The site to be bound on the bacterial small ribosomal subunit protein uS17 poses a problem of mixed chemistry. It is built largely from loops, where acidic and basic side chains lie among small hydrophobic residues and exposed backbone, so a binder has to accommodate both signs of charge on an irregular surface. The binder examined here is an antibody Fv. All structures and binding changes are computed by a model that assesses predicted interfaces, and none is measured.

Target sequence: MKREKVGRVVSDRMAKTIVVEVERRQRHPLYRKFVNKRSKFHAHDEANRAVIGDLVKIEETRPLSRKKHWKLVEILKQAEA

Starting design: VH: EVQLQQSGPVLVKPGASVKISCKASGYTFTDYQIHWVRQSNGKSLEWIGRIVAVDGLTSYKHNFKDKASLTVDKSSSTAYMELHSLTSEDSAVYYCARYPNPYWGQGTTLTVSS VL: QAVVTQESALTTSPGETVTLTCRSSTGAITEDDSANWVQEKPDHLFTGLIAGTDDRMPGVPARFSGSLIGDKAALTITGAQTEDEAIYFCALRYYGAWVFGGGTKLTVL

Predicted structure:
Amino acid sequence: MKREKVGRVVSDRMAKTIVVEVERRQRHPLYRKFVNKRSKFHAHDEANRAVIGDLVKIEETRPLSRKKHWKLVEILKQAEA
Amino acid sequence: EVQLQQSGPVLVKPGASVKISCKASGYTFTDYQIHWVRQSNGKSLEWIGRIVAVDGLTSYKHNFKDKASLTVDKSSSTAYMELHSLTSEDSAVYYCARYPNPYWGQGTTLTVSS
Amino acid sequence: QAVVTQESALTTSPGETVTLTCRSSTGAITEDDSANWVQEKPDHLFTGLIAGTDDRMPGVPARFSGSLIGDKAALTITGAQTEDEAIYFCALRYYGAWVFGGGTKLTVL
């Protein structure tokens, strides 16, 4: 079963690799409220499509490298230049 | 070897449109973007826009949105920039460059003379 | 609006180490600004030297290196040669766009 995440590209400096920051709400273990957590994921971008600031969808894939366990599926919204 | 070969110099009158080509070889064209840049009168380089070769997705600098139109022909590995409503201020040398890991075309001189 | 600033001119001698710098008006340059260095030689011949701050392009001599020094991006030529006489442009990523510096004219005497 493949997981999907939506996040914003925060790095595109490496060829065929983007770093995507995903925000999720998480229940605080000591409080009865939700907090926002941010995690960064390395994703494969075979066609060098995405740029910093893009809103993207990434999908879990077999490990392509030590950190790269995700791939770019779709650019949901382009960054404005 | 990676190579971007641009079309030759162009001389036109104000108000005209021109189309500059950039033919890529030596790499998988659809894995990369093509960026377009100009250099006017020995000034610094000015970014115009880019196109993603695989799907034709474009992005433009705001002041070039109505000036430039970028396209690709994947079957010929060629990128195009069409420039509209030319004025003498558009006279410059225009370059295509690959992204990421940029290789540059040789430049296309555009002269807009009244 | 970001402005990228470079030295207008530098002079060095064969065998010397010279460092060109690149500064952004918006603040310290980071790896996410993806500083690129491009060499311009006569007749508008542009050659990409460094991509992504420190990645040397294929075929570029090992004497060229890119780095971050303090708040600036830097291109260092270790053991400059007469053929390195050229104009060097710094380019920074701004979202999906590039902002170029004015270029540094390097003279090698």
């Amino acid at each position: 079963m493949k997981r999907e995440k939506v996040g914003r590209v925060v790095s595109d400096r490496m060829a065929k690799t983007i770093v995507v920051e995903v925000e999720r709400r998480q229940r605080h273990p000591l409080y009865r409220k939700f907090v926002n957590k941010r995690s960064k994921f390395h994703a494969h971008d075979e066609a060098n499509r995405a740029v910093i600031g893009d809103l993207v969808k990434i999908e879990e894939t077999r490990p392509l490298s030590r950190k790269k366990h995700w791939k770019l599926v779709e650019i949901l919204k382009q960054a404005e230049a | 070897e990676v190579q971007l070969q641009q079309s030759g110099p162009v001389l036109v009158k104000p108000g005209a449109s021109v189309k500059i080509s950039c033919k890529a070889s030596g790499y998988t064209f659809t894995d990369y973007q093509i960026h377009w840049v100009r250099q006017s009168n020995g000034k610094s380089l000015e970014w115009i826009g880019r196109i993603v070769a695989v799907d034709g997705l474009t992005s433009y600098k705001h002041n070039f949105k109505d000036k430039a139109s970028l396209t690709v022909d994947k079957s010929s590995s060629t990128a195009y920039m069409e420039l509209h409503s030319l004025t003498s201020e558009d006279s410059a040398v225009y370059y295509c460059a690959r992204y990421p890991n940029p290789y540059w075309g040789q430049g296309t001189t555009l002269t807009v003379s009244s | 609006q970001a402005v990228v600033t470079q030295e207008s001119a530098l002079t060095t001698s064969p065998g010397e180490t010279v460092t060109l710098t690149c500064r952004s008006s918006t603040g310290a340059i980071t790896e996410d600004d993806s500083a690129n260095w491009v060499q311009e030689k006569p007749d508008h011949l542009f050659t990409g030297l460094i991509a992504g701050t420190d990645d040397r392009m294929p075929g570029v001599p090992a004497r060229f290196s890119g780095s971050l020094i303090g708040d600036k991006a830097a291109l260092t030529i270790t053991g400059a040669q007469t053929e390195d006489e050229a104009i060097y442009f710094c380019a920074l990523r701004y979202y999906g766009a590039w902002v170029f510096g004015g270029g540094t004219k390097l003279t090698v005497l």

Residues are numbered sequentially along each chain, not by an antibody numbering scheme. Binder residues are marked VH or VL, and unmarked residues belong to the target. Each variant is built on and compared with the template, the best design up to that point.

The first mutation is D to S at VH position 31, in CDR-H1. The aspartate packs against target K16, forms a salt bridge with it and makes a backbone hydrogen bond to N48, but it also sits near the like charge of E46. In this variant, the binder's predicted hold on the target is essentially unchanged, and the template stays. Serine keeps only the backbone bond. Losing the attraction to K16 may be offset by relief from the repulsion with E46.

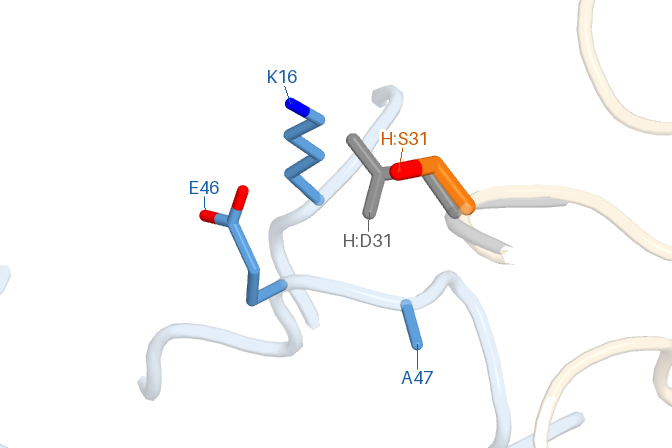
D to S at VH position 31 beside target K16, E46 and A47, with the old side chain in gray, the new one in orange and target residues in blue. In every panel, a dashed line is a polar contact in that particular model; the text follows the consensus of the predictions, so the two can differ.

In CDR-H2, L to H at VH position 57 replaces a leucine that packs against target Q78. Introduced into the binder, it gives a predicted affinity that is compromised, and it is dropped. Histidine still packs on Q78 and adds a hydrogen bond to it, while VH R50 loses its own bond to Q78 and VH Y99 settles against D12. The new bond may not repay the cost of partly burying a polar ring where leucine sat.

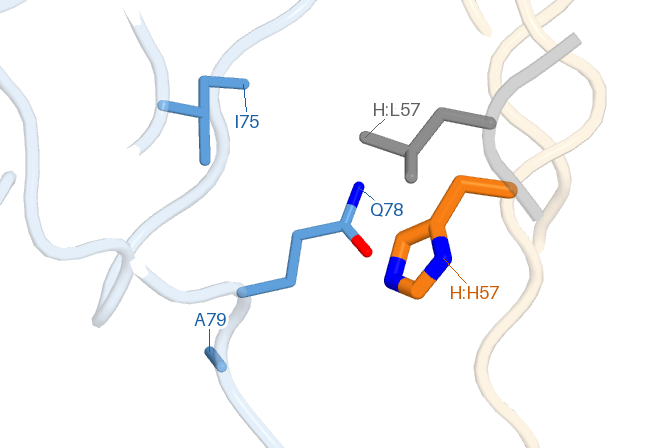
L to H at VH position 57, with target I75, Q78 and A79.

The next variant combines Q to L at VH position 33 with S to H at VH position 59. The glutamine hydrogen-bonds to the backbone of target N48, and the serine only grazes Q78 and A81. Once the pair is introduced, the predicted interaction weakens sharply, and both mutations are discarded. The model cannot place this binder on the target with confidence, so no new contacts can be described. Leucine cannot make the glutamine's side-chain bond and histidine needs more room than serine, but this variant does not separate the two effects.

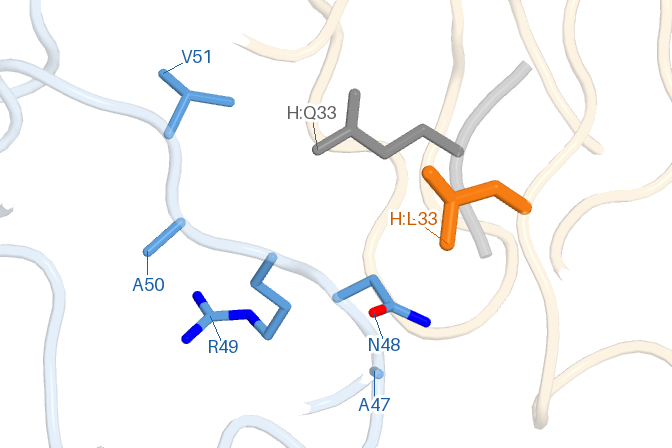
Q to L at VH position 33, with target A47, N48, R49, A50 and V51.

In CDR-L3, G to I at VL position 96 adds a side chain where glycine only brushes target V51 and I52. For the modelled complex, this is an affinity-reducing change, and the glycine stays. Isoleucine packs against V51 and A81, and VH S59 takes over from VH R50 in bonding to Q78. The added packing does not explain the loss; a stiff, β-branched residue may suit this loop poorly.

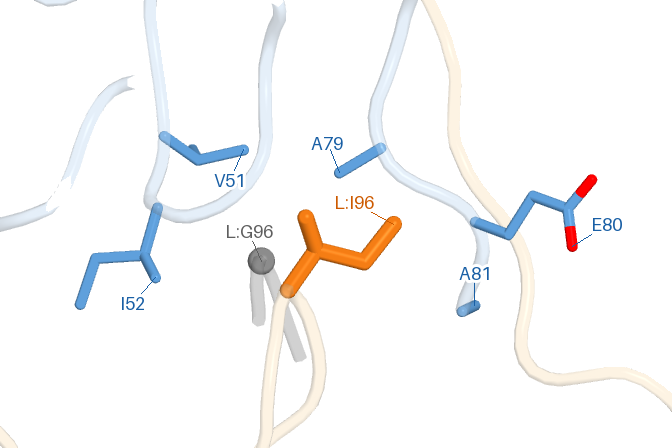
G to I at VL position 96, with target V51, I52, A79, E80 and A81.

G to R at VL position 96 replaces the same lightly contacting glycine. The computed verdict is probably no real difference, so the template is retained. Arginine packs on target V51 and Q78, forms a salt bridge with target D54, and hydrogen-bonds to Q78 and the A79 backbone. Among other shifts, VH D31 gives up its contacts with K16 and N48 and lies against E46. Gains in one loop appear to be paid for in another. Since arginine is tolerated, size alone is unlikely to account for the isoleucine result.

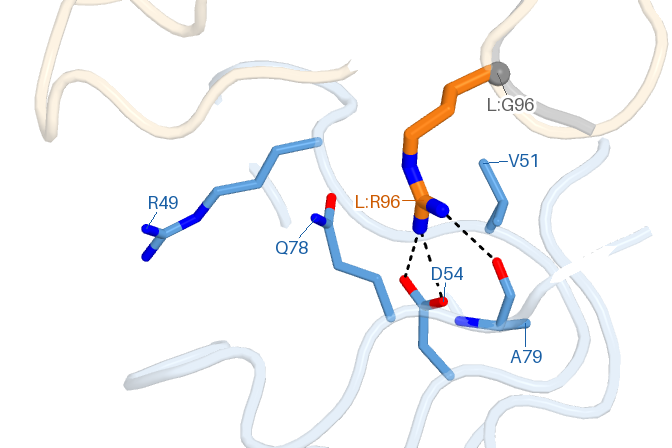
G to R at VL position 96, with the old binder laid onto the new pose and target R49, V51, D54, Q78 and A79 drawn.

In CDR-H3, Y to V at VH position 99 removes a tyrosine that hydrogen-bonds to the backbone of target D12. The binder's modelled hold on the target is about the same, and the mutation is not adopted. Valine makes no persistent target contact, and the bond from VH R50 to Q78 also disappears. Neither bond seems to contribute much in this template.

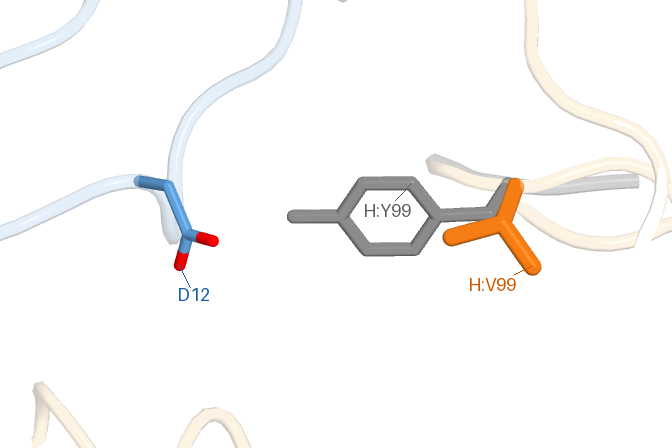
Y to V at VH position 99, with target D12.

Another variant pairs D to N at VH position 31 with E to N at VL position 31. The aspartate packs and forms a salt bridge with target K16, and the glutamate does the same with R13. Together the mutations give a predicted affinity that is conserved, and the template stays. VH N31 keeps the backbone bond to N48, and VL N31 still packs against R13. Both salt bridges appear dispensable, perhaps because water competes for these charges, although opposing effects of the two mutations cannot be excluded.

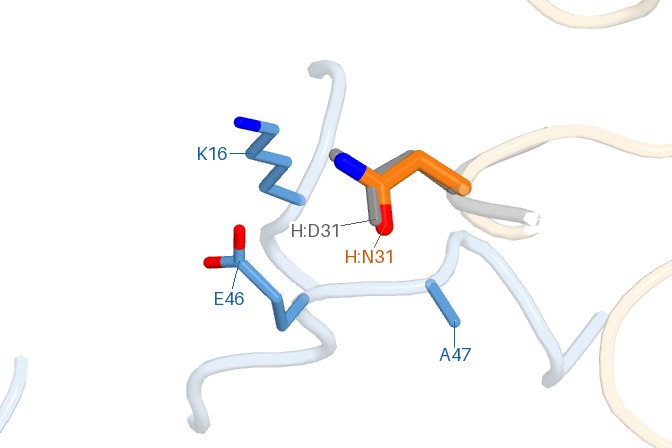
D to N at VH position 31, with target K16, E46 and A47.

In CDR-L3, R to Q at VL position 93 replaces an arginine that forms a salt bridge with target D12. Once it is introduced, the predicted interaction strengthens, and this variant becomes the template. Glutamine hydrogen-bonds to D12 and to the backbone of I52, and packs against I52. VL D32 gains a salt bridge with K40 and a backbone bond to S11, and VH R50 trades its bond to Q78 for packing on V51, while VH Y99 loses its bond to the D12 backbone. A shorter, neutral side chain plausibly satisfies D12 without bringing positive charge to a region that also holds R13 and K40.

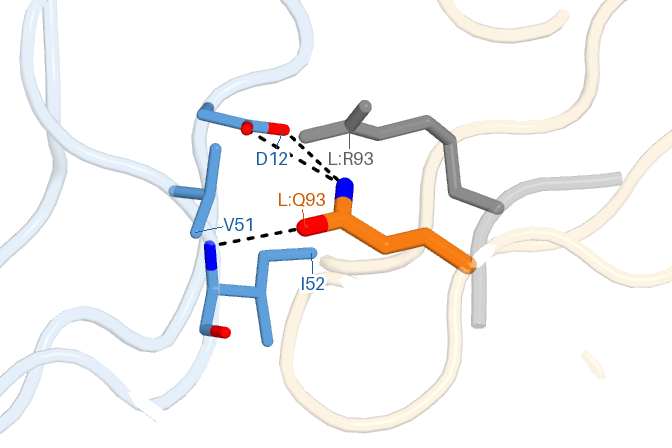
R to Q at VL position 93, with target D12, V51 and I52.

S to L at VH position 59 alters a serine that makes only slight contact with target Q78 and A79. For the complex, this is predicted to be a strongly affinity-reducing change, and it is rejected. No reliable binding arrangement emerges. Both variants that enlarge this residue fare very poorly, which suggests there is little room here. Histidine at this position could therefore account for the earlier double mutant, leaving the role of VH Q33 unresolved.

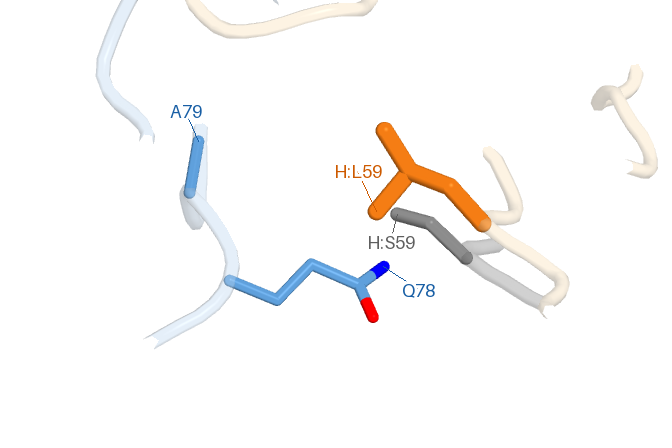
S to L at VH position 59, with target Q78 and A79.

In CDR-L1, S to Y at VL position 34 replaces a serine that packs against target R13. The computed verdict is a loss in affinity, and the serine stays. Tyrosine makes only marginal contact with D12 and R13. VL G52 loses its backbone bond to R13, and VL D32 loses its salt bridge with K40 and its backbone bond to S11, though it bonds to S11 in another way. New packing by VL E31 and VH Y99 evidently does not compensate. The ring probably disturbs the close fit around R13.

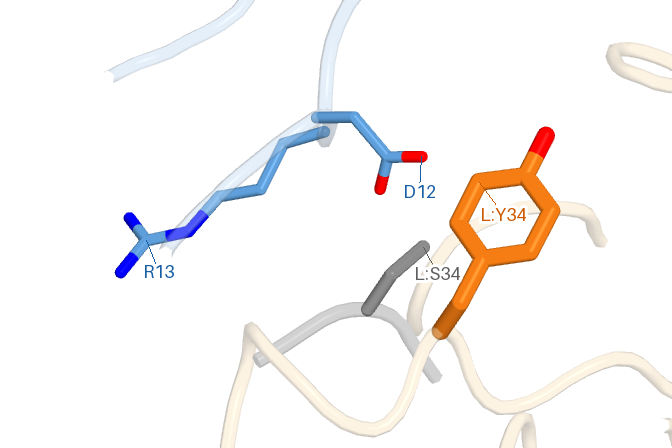
S to Y at VL position 34, with target D12 and R13.

Y to F at VH position 32 removes the hydroxyl from a CDR-H1 tyrosine at the fringe of target A47 and N48. In this variant, the predicted hold on the target is unchanged, and the template is kept. Phenylalanine skims the same residues, consistent with the hydroxyl having little role in binding.

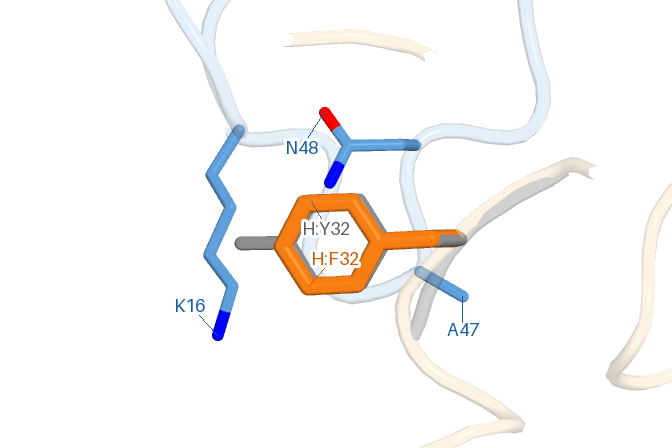
Y to F at VH position 32, with target K16, A47 and N48.

In CDR-H3, P to N at VH position 100 replaces a proline that packs against target A15 and N48. It gives a modelled affinity that is compromised, and it is not carried forward. Asparagine gives up that packing for a hydrogen bond to the D12 backbone, and VH Y99 comes to rest on V51. Proline likely provides both a compact nonpolar surface and a restraint on this short loop, neither of which the new bond replaces.

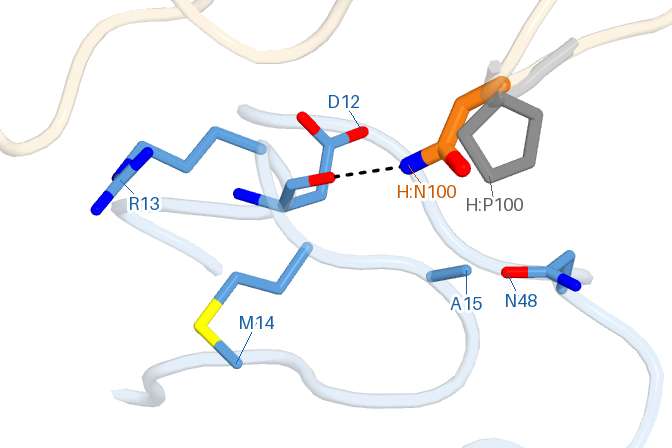
P to N at VH position 100, with target D12, R13, M14, A15 and N48.

In CDR-L3, Y to N at VL position 95 replaces a tyrosine in loose contact with target I52 and the C-terminal A79, E80 and A81. Once it is introduced, the computed interaction strengthens, and the variant becomes the template. Asparagine is just as loosely engaged with these residues and also brushes G53, so the contacts do not explain the gain. A smaller polar residue may simply be easier to accommodate beside the target's tail.

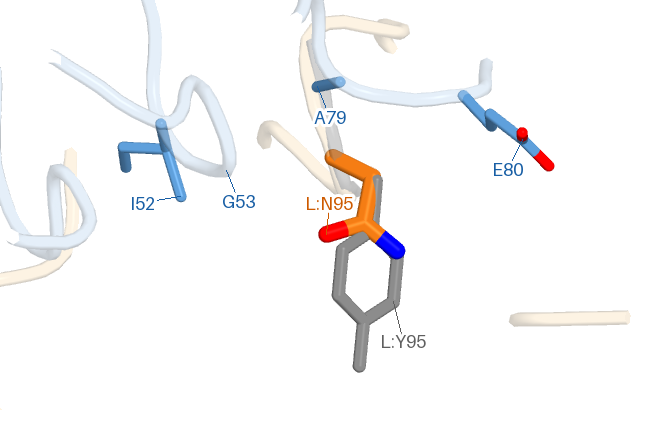
Y to N at VL position 95, with target I52, G53, A79 and E80.

In CDR-L1, D to Y at VL position 32 is combined with D to S at VL position 33. VL D32 packs on target S11, bonds to it through the backbone and forms a salt bridge with K40, whereas VL D33 only grazes R13. For the modelled complex, the pair is an affinity-enhancing change, and both mutations enter the template. Tyrosine preserves the S11 contacts and packs against K40, while serine remains marginal to R13. VH W47 now packs on A81 and VL N95 on A79, although VL Q93 and VL G96 lose their grip on I52. An aromatic ring against the lysine's aliphatic chain may be worth more than the salt bridge, or the loop may benefit from carrying less charge. Neither mutation can be credited alone.

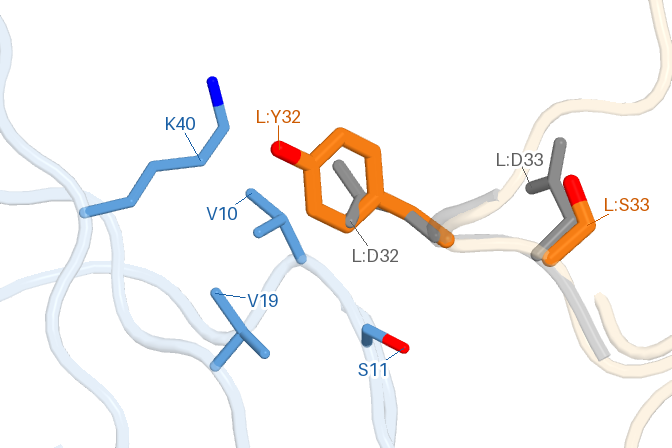
D to Y at VL position 32 and D to S at VL position 33, with target V10, S11, V19 and K40.

N to T at VL position 95 alters an asparagine that now packs on target A79 and hydrogen-bonds to the E80 backbone. The computed verdict is probably no real difference, and the asparagine is retained. Threonine reproduces both interactions, suggesting that either small polar residue suits this position.

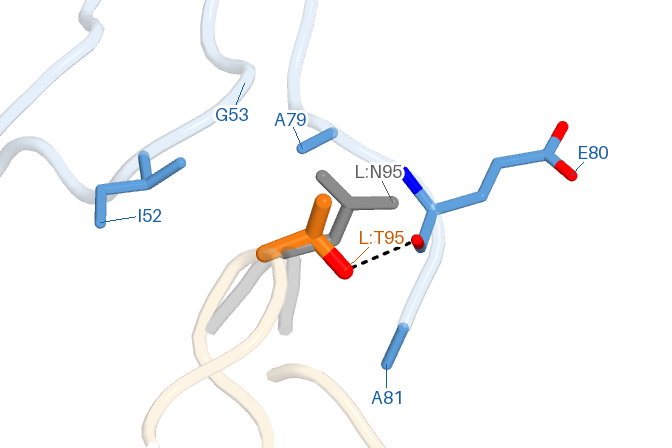
N to T at VL position 95, with target I52, G53, A79, E80 and A81.

The best design overall carries four mutations, all in VL: D to Y at position 32, D to S at position 33, R to Q at position 93 and Y to N at position 95. It is predicted to bind far better than the starting design, and its interface is modelled with confidence.

Final design: VH: EVQLQQSGPVLVKPGASVKISCKASGYTFTDYQIHWVRQSNGKSLEWIGRIVAVDGLTSYKHNFKDKASLTVDKSSSTAYMELHSLTSEDSAVYYCARYPNPYWGQGTTLTVSS VL: QAVVTQESALTTSPGETVTLTCRSSTGAITEYSSANWVQEKPDHLFTGLIAGTDDRMPGVPARFSGSLIGDKAALTITGAQTEDEAIYFCALQYNGAWVFGGGTKLTVL

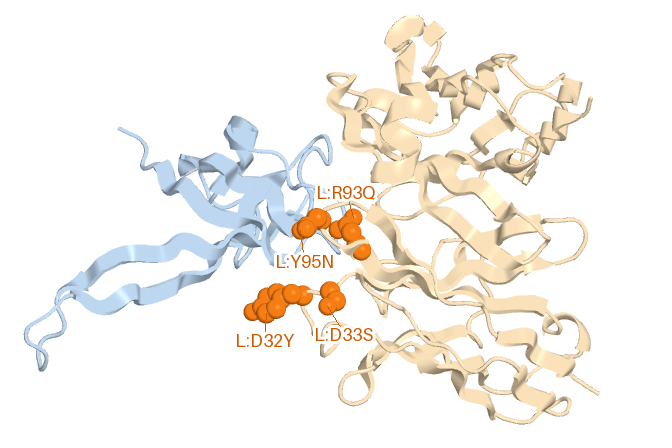
The whole final complex, with the target in pale blue, the binder in pale orange and side chains that differ from the start as orange spheres.

Against this target, the predictions favor close fit and neutral polar contacts over added bulk or charge pairing. Along target S11 to R13 and at K40, they favor glutamine at VL position 93 to bond with D12, a small residue at VL position 34 against R13, and tyrosine at VL position 32 together with serine at 33. Along the target's tail, they favor a small polar residue at VL position 95, leucine over histidine at VH position 57, and serine at VH position 59. Proline at VH position 100 is preferred for covering A15 and N48. The modelled interface also rests on contacts never varied alone: VH Q33 with the N48 backbone, VH V52, VH V54 and VH D55 around R49, and the salt bridge from VL D54 to R13.

VH positions 31, 32 and 99 and VL position 31 tolerate the substitutions tried, so the salt bridges from the two positions numbered 31 look optional. The predictions chiefly disfavor larger side chains at VH position 59, followed by an aromatic ring at VL position 34, isoleucine at VL position 96, and polar replacements for the nonpolar packing at VH positions 57 and 100, even when those replacements add a hydrogen bond.